Designing a minibinder for a YhcH/YjgK/YiaL family protein

The target is a YhcH/YjgK/YiaL family protein from Parachlamydiaceae.

Target sequence: MIIDDLSHANRYLPIHPLFKEAFEFILRAHTQSLPPQKIYLKDERLIAIVEAREGRKRGEVPLEAHKKYIDMQYTLSGQEEIGWKWKGECQHFSEPYQDERDIMFFSDQPSLWIPMVKNKFVIFFPEDAHAPFVSNEHINKIIVKIAIE

Starting binder: GLDELEKLLAKLKKLIKELKKSDDREERKELKKELKALMKVFQKALIKFADDFFKDDNDDSDAERFLKILNKFDDYKKIFRFLDDDDDDDDDR

The predicted pose of the binder on its target:
Amino acid sequence: MIIDDLSHANRYLPIHPLFKEAFEFILRAHTQSLPPQKIYLKDERLIAIVEAREGRKRGEVPLEAHKKYIDMQYTLSGQEEIGWKWKGECQHFSEPYQDERDIMFFSDQPSLWIPMVKNKFVIFFPEDAHAPFVSNEHINKIIVKIAIE
Amino acid sequence: GLDELEKLLAKLKKLIKELKKSDDREERKELKKELKALMKVFQKALIKFADDFFKDDNDDSDAERFLKILNKFDDYKKIFRFLDDDDDDDDDR
């Protein structure tokens, strides 16, 4: 897991060849009022998701994890918290891995909570189980999915 | 670049301040028209800078300046929507 301020994005570009385009989209989308949508920036290799919905309560959000994609998440508006737990410590599947959706769910409690303050991004790798969209407010956010391969 | 964006931000701030102070209906209408036009120009300039940010030799300090500009633009958009909606409520439909 990587958590940093968006002003430091250049430090992380060497990790994956598509991180540059992922950060470029986030910077651009911050300037626009995009409706909720899914955008294929480079086919299935780089997918941007703009989501806007009411936040959920901590106890209502399962941990999720992915196998095929890295998740870069950035909150545009609202007070979001994201729960995190190392997948290797998750003991209780609530839903097993679904290949079509590239997702699995755990009922384990998060080990920590990440406050998504202004300009903060988070990168979740396949070993990072996360519980997003926790808030008392309406949340507008960007999720960029970066294919591992 | 960033100097140009900061100049646009200063102009936006000035017009918002003028709109807040104005009591004249025709002056407020003209200020809103100018603000809407400026916001469109500013948004296009921000998008262009964001598209080119990682292609150019921008460092962490440049990124910090840009994010401050973006955040202030977001704040001014919210303020303008409030001021525009407040005038509409005064019309008593």

Nothing here is measured in a lab: every structure and every effect on binding is a model's prediction.

The first design makes the replacement N71Q in the binder's third helix, where N71 rests against the target's K118 and hydrogen bonds to its N119. Predicted binding is essentially unchanged. The glutamine still lies against K118 and now hydrogen bonds to it instead of N119, while the binder's D74 loses a bond to the target's H30. The longer amide seems merely to trade partners, and the starting binder remains the incumbent, the best design so far.

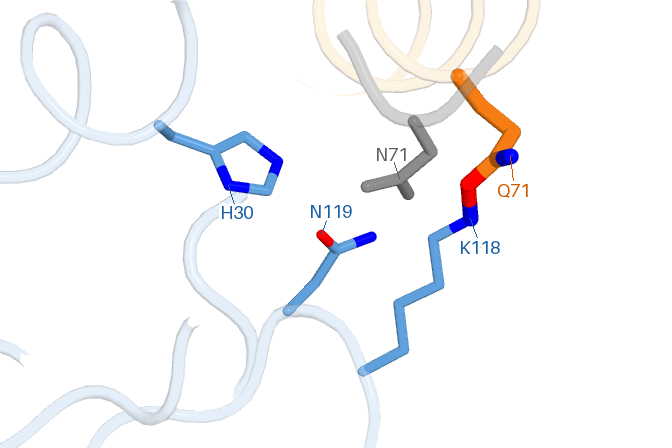
N71Q, with the old side chain in gray, the new one in orange, and target residues H30, K118 and N119 in blue. Only one of the repeated predictions is pictured each time, with dashes for its possible hydrogen bonds; only those that persist from model to model count as bonds in the text.

Next comes I47S, in the binder's second helix. I47 lies against the target's R28 and Q32. The predicted effect is neutral. Serine gives up that packing and forms a hydrogen bond to the target's T31, which may make up for the lost nonpolar surface. The incumbent keeps I47.

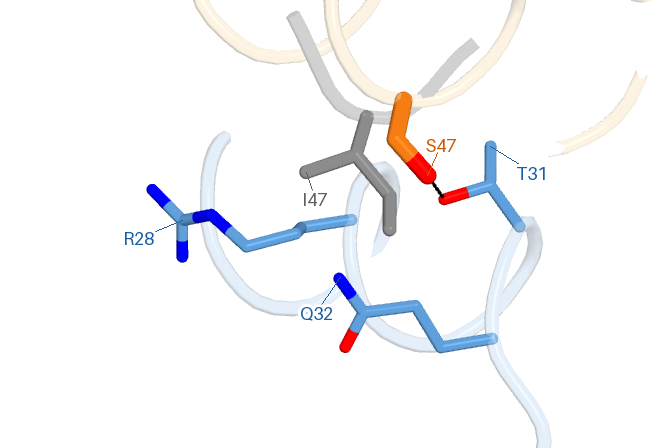
I47S, with target residues R28, T31 and Q32.

D57G falls in the binder loop between the second and third helices, where the aspartate has no lasting contact with the target. Computed binding stays about level. Glycine makes no contact either, although the backbones of the binder's F53 and F54 gain hydrogen bonds to the target's E24. A more flexible loop may let the end of the helix shift, but with no net gain, D57 stays.

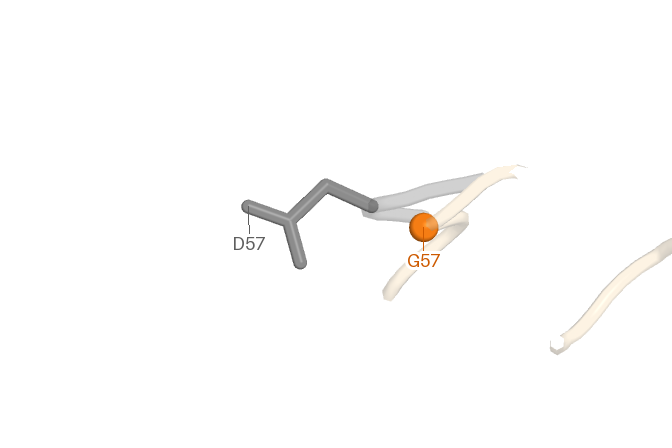
D57G, with no target residue near enough to be drawn.

A50L enlarges a side chain on the binder's second helix, where the alanine sits against the target's L27 and R28. The modelled interaction gets weaker. Leucine touches the same residues, but its surroundings change. The binder's Q43 gains packing on the target's T31, and its K77 bonds to the backbone of H30. Meanwhile, the binder's I47, N58 and F66 lose contacts with the target's Q32, N10 and L27, respectively. Leucine's shape may unsettle its neighbors without reaching any new surface, and it is dropped.

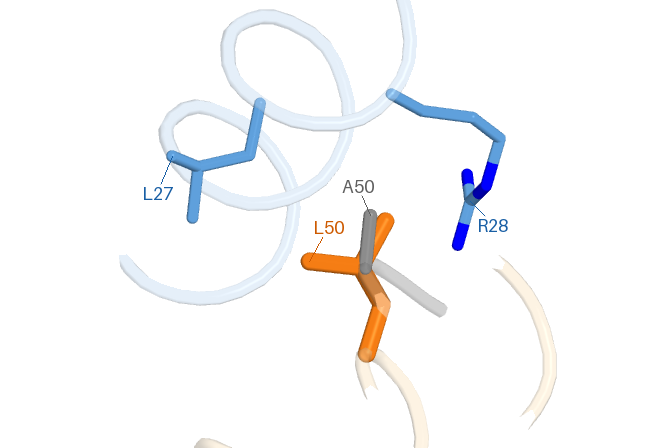
A50L, with target residues L27 and R28.

F73Y adds a hydroxyl to a ring on the binder's third helix that has no regular partner on the target. There is no real change in computed binding. Tyrosine finds no partner either, so the hydroxyl appears to have little to do. A new hydrogen bond from the binder's K77 to the target's S33 brings no clear benefit, and F73 is retained.

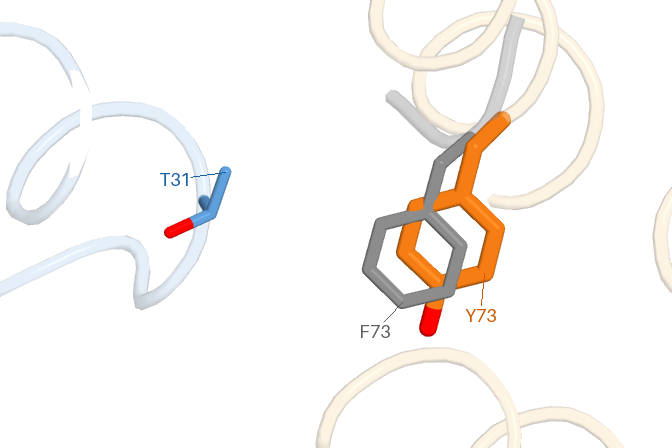
F73Y, with target residue T31.

D74R reverses the charge at the next position along the binder, where D74 hydrogen bonds to the target's H30. Computed binding goes up sharply. Arginine lies against H30 and reaches the target's L76, in a strand beyond it. The binder's Q43 and F73 gain packing on the target's T31, its L70 shifts from T31 to L27, and its L67 loses contact with N119. The likely advantage is reach, since a long side chain with a flat, charged tip can cover surface that aspartate cannot while remaining comfortable in water. This design becomes the incumbent.

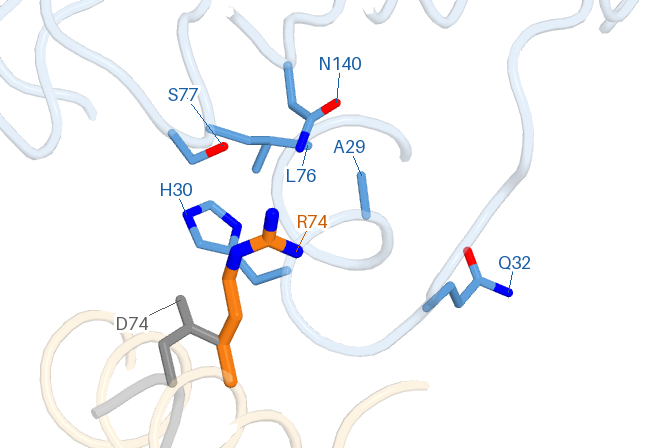
D74R, with target residues including H30, L76 and S77.

R74M puts a long, uncharged side chain in place of the binder arginine that spans the target's H30 and L76. The predicted effect is strongly negative. Methionine only grazes H30 and misses L76. The binder's L67 and L70 recover their earlier contacts, but its Q43, I47 and F66 lose packing on the target's T31, R28 and L27. Length alone is evidently not enough, which suggests that the charged, hydrogen-bonding tip helps seat the side chain. R74 stays.

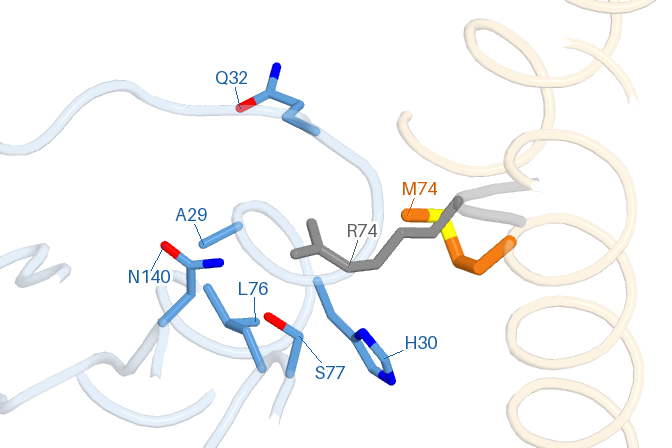
R74M, with target residues including H30, L76 and S77.

R74K keeps the positive charge of the same binder arginine, which lies across the target's H30 and L76, but changes its tip. Predicted binding is reduced, though less than with methionine. Lysine rests on H30 and hydrogen bonds to both its side chain and its backbone, without reaching L76. The binder's L67 and L70 again recover contacts, while its Q43, L46 and I47 lose packing on the target's T31 and R28. Charge may supply part of the benefit and the reach to L76 another part. The incumbent keeps its arginine.

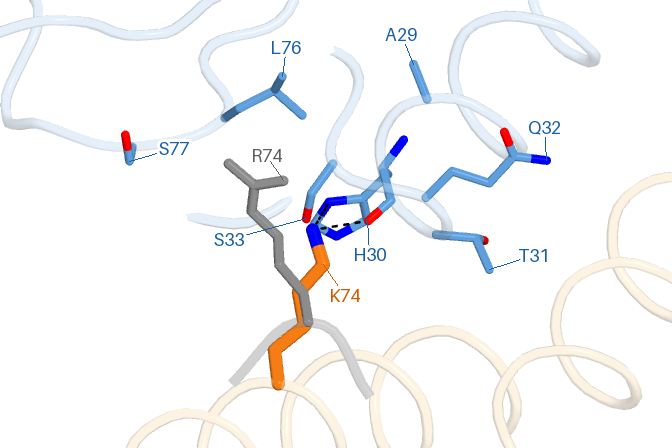
R74K, with target residues including H30, T31 and L76.

A50I returns to the binder's second helix, where the incumbent's alanine only brushes the target's E24, L27 and R28. The replacement is computed to be favorable. Isoleucine settles firmly against these residues, the binder's L67 regains the target's N119, and its F66 leaves L27. Nonpolar bulk suits a patch formed by a leucine and the carbon stems of charged side chains. Isoleucine branches closer to the backbone than leucine and may fill this shallow space more neatly, although leucine was tried alongside D74, so shape may not be the only difference. The incumbent now carries both R74 and I50.

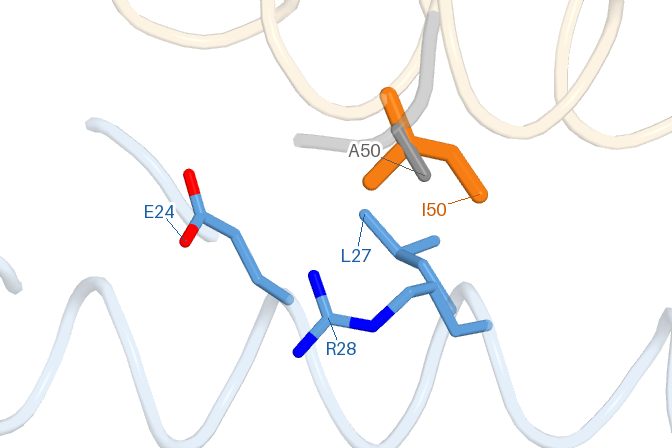
A50I, with target residues E24, L27 and R28.

D86A removes a negative charge far along the binder's third helix, from a residue with no lasting target contact. The modelled interaction is about as strong as before. Alanine is equally uninvolved, as expected this far from the interface. The binder's R74 picks up a hydrogen bond to the backbone of the target's L76, to no clear advantage, and the replacement is not kept.

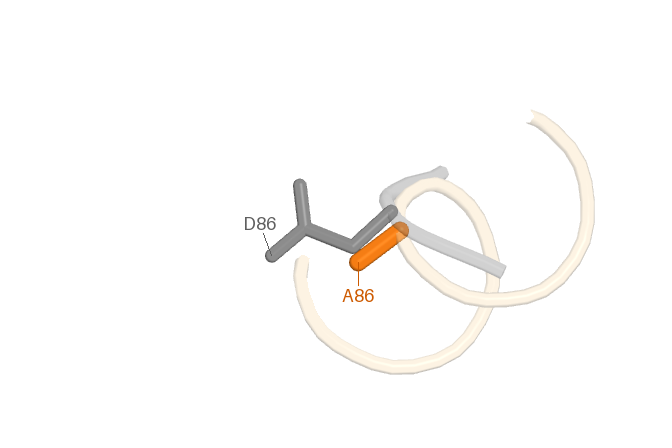
D86A, with no target residue close enough to appear.

K77L changes a lysine on the binder's third helix that, in the incumbent, hydrogen bonds to the backbone of the target's T31. Predicted binding hardly moves. Leucine cannot make that bond and leans on the target's Q32 instead, while the binder's Q43 loses its packing on T31. The lysine's bond may be worth little, as is common where water competes for the same partners. The incumbent holds.

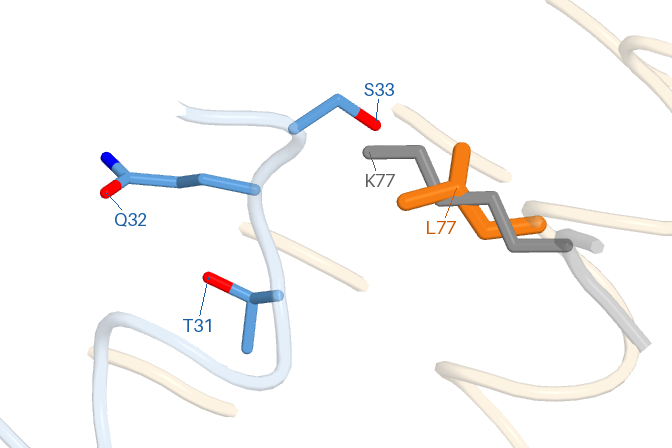
K77L, with target residues T31, Q32 and S33.

I47S is now tried with R74 and I50 in place, a setting in which the binder's I47 rests on the target's R28 alone. The predicted effect is again neutral. This time the serine hydrogen bonds to R28. The position seems to accept either nonpolar packing or a small polar contact, and I47 stays.

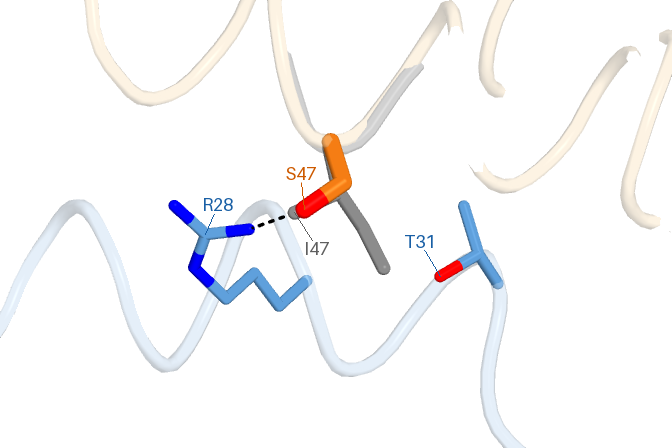
I47S, with target residues R28 and T31.

R74K is also repeated with I50 present, and the binder's arginine still lies against the target's H30 and L76. Computed binding is about the same as the incumbent's. Lysine rests on H30 and now hydrogen bonds to the backbone of L76, and the binder's K77 bonds to the target's S33. The earlier lysine missed L76, so the comparison suggests that engaging both H30 and L76 matters more than which basic residue does it. It also shows that a replacement's outcome can depend on the rest of the binder. R74 is retained.

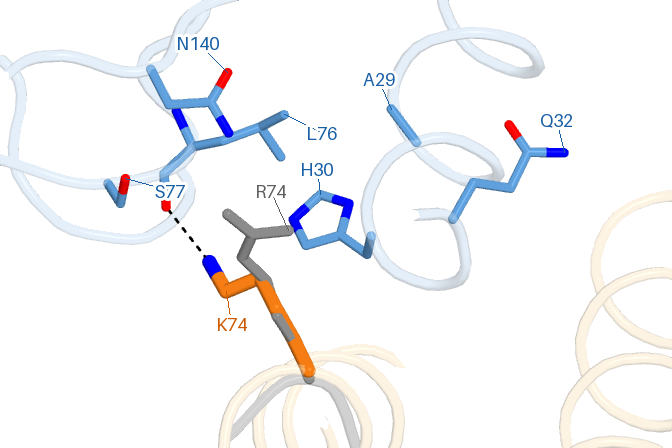
R74K in the binder carrying I50, with target residues including H30, L76 and S77.

K77V puts a short, branched side chain in place of the binder lysine that bonds to the backbone of the target's T31. The modelled interaction gets neither stronger nor weaker to any real degree. Valine makes no regular target contact, the binder's Q43 loses its packing on T31, and its R74 gains a bond to the backbone of the target's L76. Position 77 appears to bear little load, and the incumbent is unchanged.

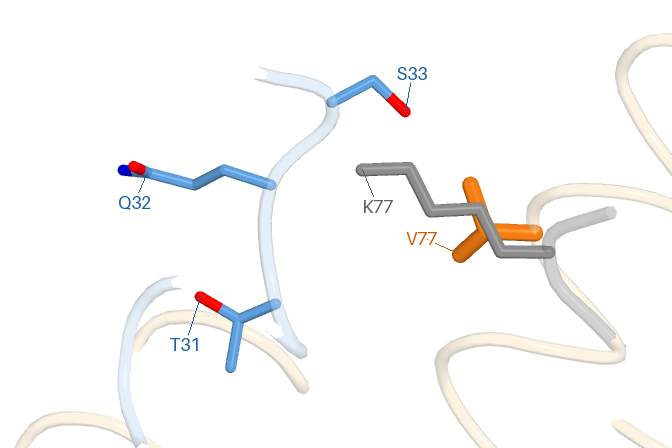
K77V, with target residues T31, Q32 and S33.

Q43T shortens a residue on the binder's second helix that both lies against the target's T31 and hydrogen bonds to its backbone. Predicted binding holds roughly steady. Threonine only skims T31, and no new contact accounts for the even result. The glutamine's contacts probably contribute little, but with nothing gained, Q43 stays.

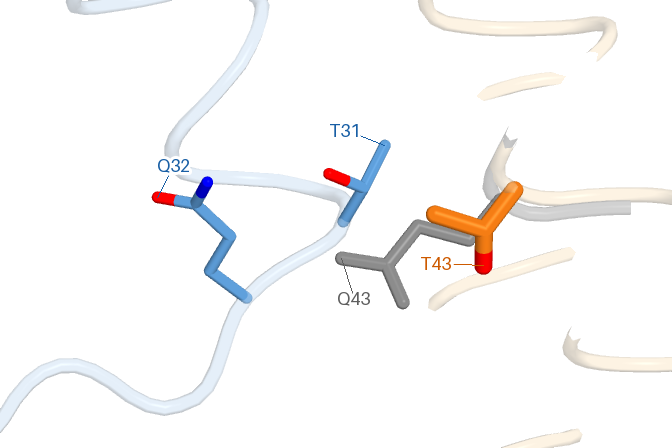
Q43T, with target residues T31 and Q32.

R81S trims an arginine on the binder's third helix that just grazes the target's S33. The predicted effect is negligible. Serine has no lasting contact, and the binder's R74 again gains a bond to the backbone of the target's L76. So light a touch on a target loop was probably worth little. The incumbent keeps R81.

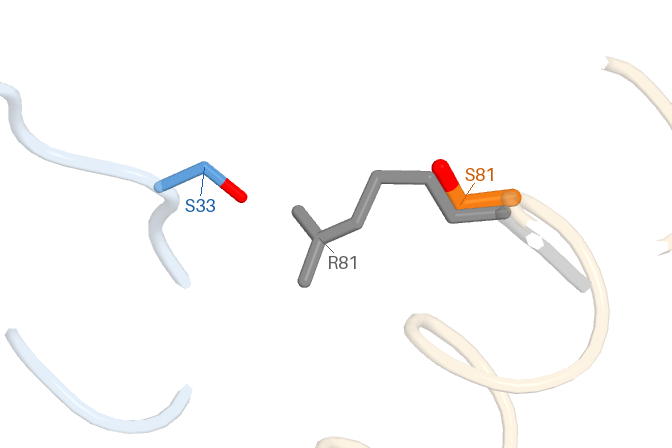
R81S, with target residue S33.

K77Y offers an aromatic ring in place of the binder lysine and its bond to the backbone of the target's T31. Computed binding is more or less unchanged. Tyrosine spreads over the target's Q32 and S33, and the binder's Q43 once more loses its packing on T31. Covering this polar loop seems to bring little reward, in keeping with the leucine and valine results, so K77 remains.

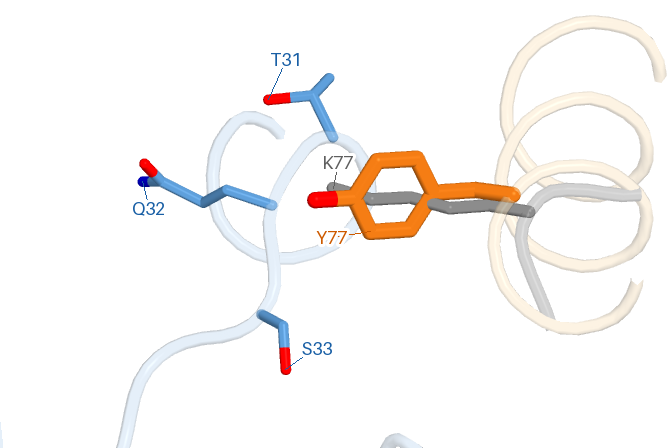
K77Y, with target residues T31, Q32 and S33.

L67H brings a polar ring into the binder's third helix, where L67 nestles against the target's L6, S7 and N119. Computed binding goes down steeply. The model can no longer place the binder on the target with confidence, so the histidine's contacts cannot be described. A plausible reason is that leucine fills a snug, partly nonpolar pocket, where a rigid ring with hydrogen-bonding needs of its own fits poorly. The replacement is rejected.

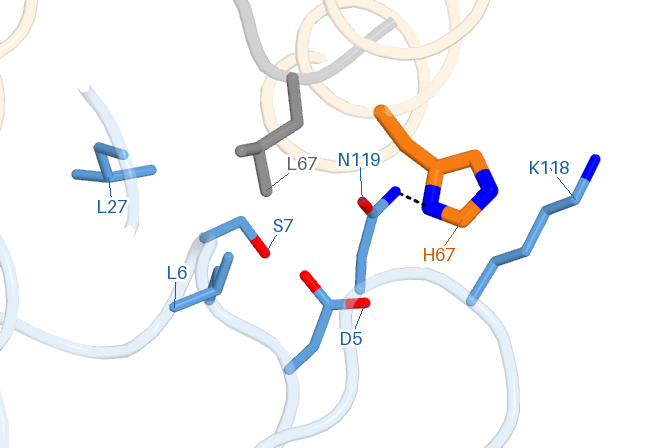
L67H, with target residues including L6, S7 and N119.

The best design overall is the starting binder with D74R and A50I. Its predicted binding is greatly improved over the start, and its interface is modelled with confidence.

Final binder: GLDELEKLLAKLKKLIKELKKSDDREERKELKKELKALMKVFQKALIKFIDDFFKDDNDDSDAERFLKILNKFRDYKKIFRFLDDDDDDDDDR

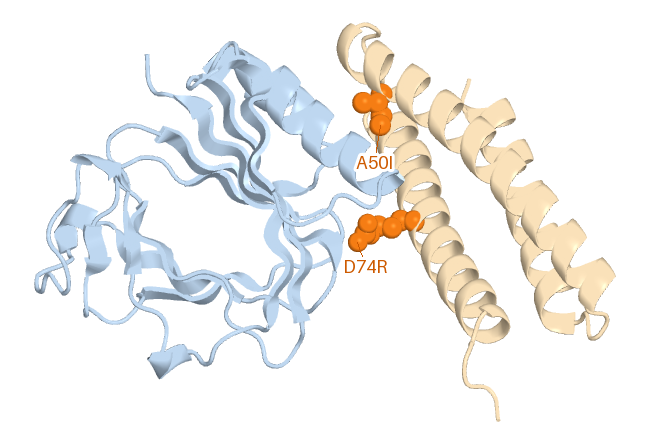
The whole final complex, with the target in pale blue, the binder in pale orange, and the side chains changed by D74R and A50I as orange spheres.

The predictions favor a binder that lays two helices against the target's surface from E24 to T31 and the neighboring residues L6 to R11. Three binder positions stand out. Position 74 does best with a long, positively charged side chain that engages both H30 and L76 on the target: arginine is the more dependable choice, and lysine matches it only in the design with I50. Position 50 favors isoleucine against the target's E24, L27 and R28. Position 67 favors keeping leucine against the target's L6, S7 and N119, though histidine is the only alternative tried.

The binder's F54 also covers a broad, partly nonpolar patch that includes the target's L13, F23 and L27. Its L46, F53, A63, L70 and F73 add packing, and its D60 forms a salt bridge with the target's R11. Of these, only F73 is varied, so the case for them rests on the modelled structure. Binder positions 43, 47, 57, 71, 73, 77, 81 and 86 tolerate the replacements tried, and extra hydrogen bonds do not by themselves raise predicted binding. What the predictions disfavor is aspartate or methionine at 74, histidine at 67 and, at least in the starting binder, leucine at 50.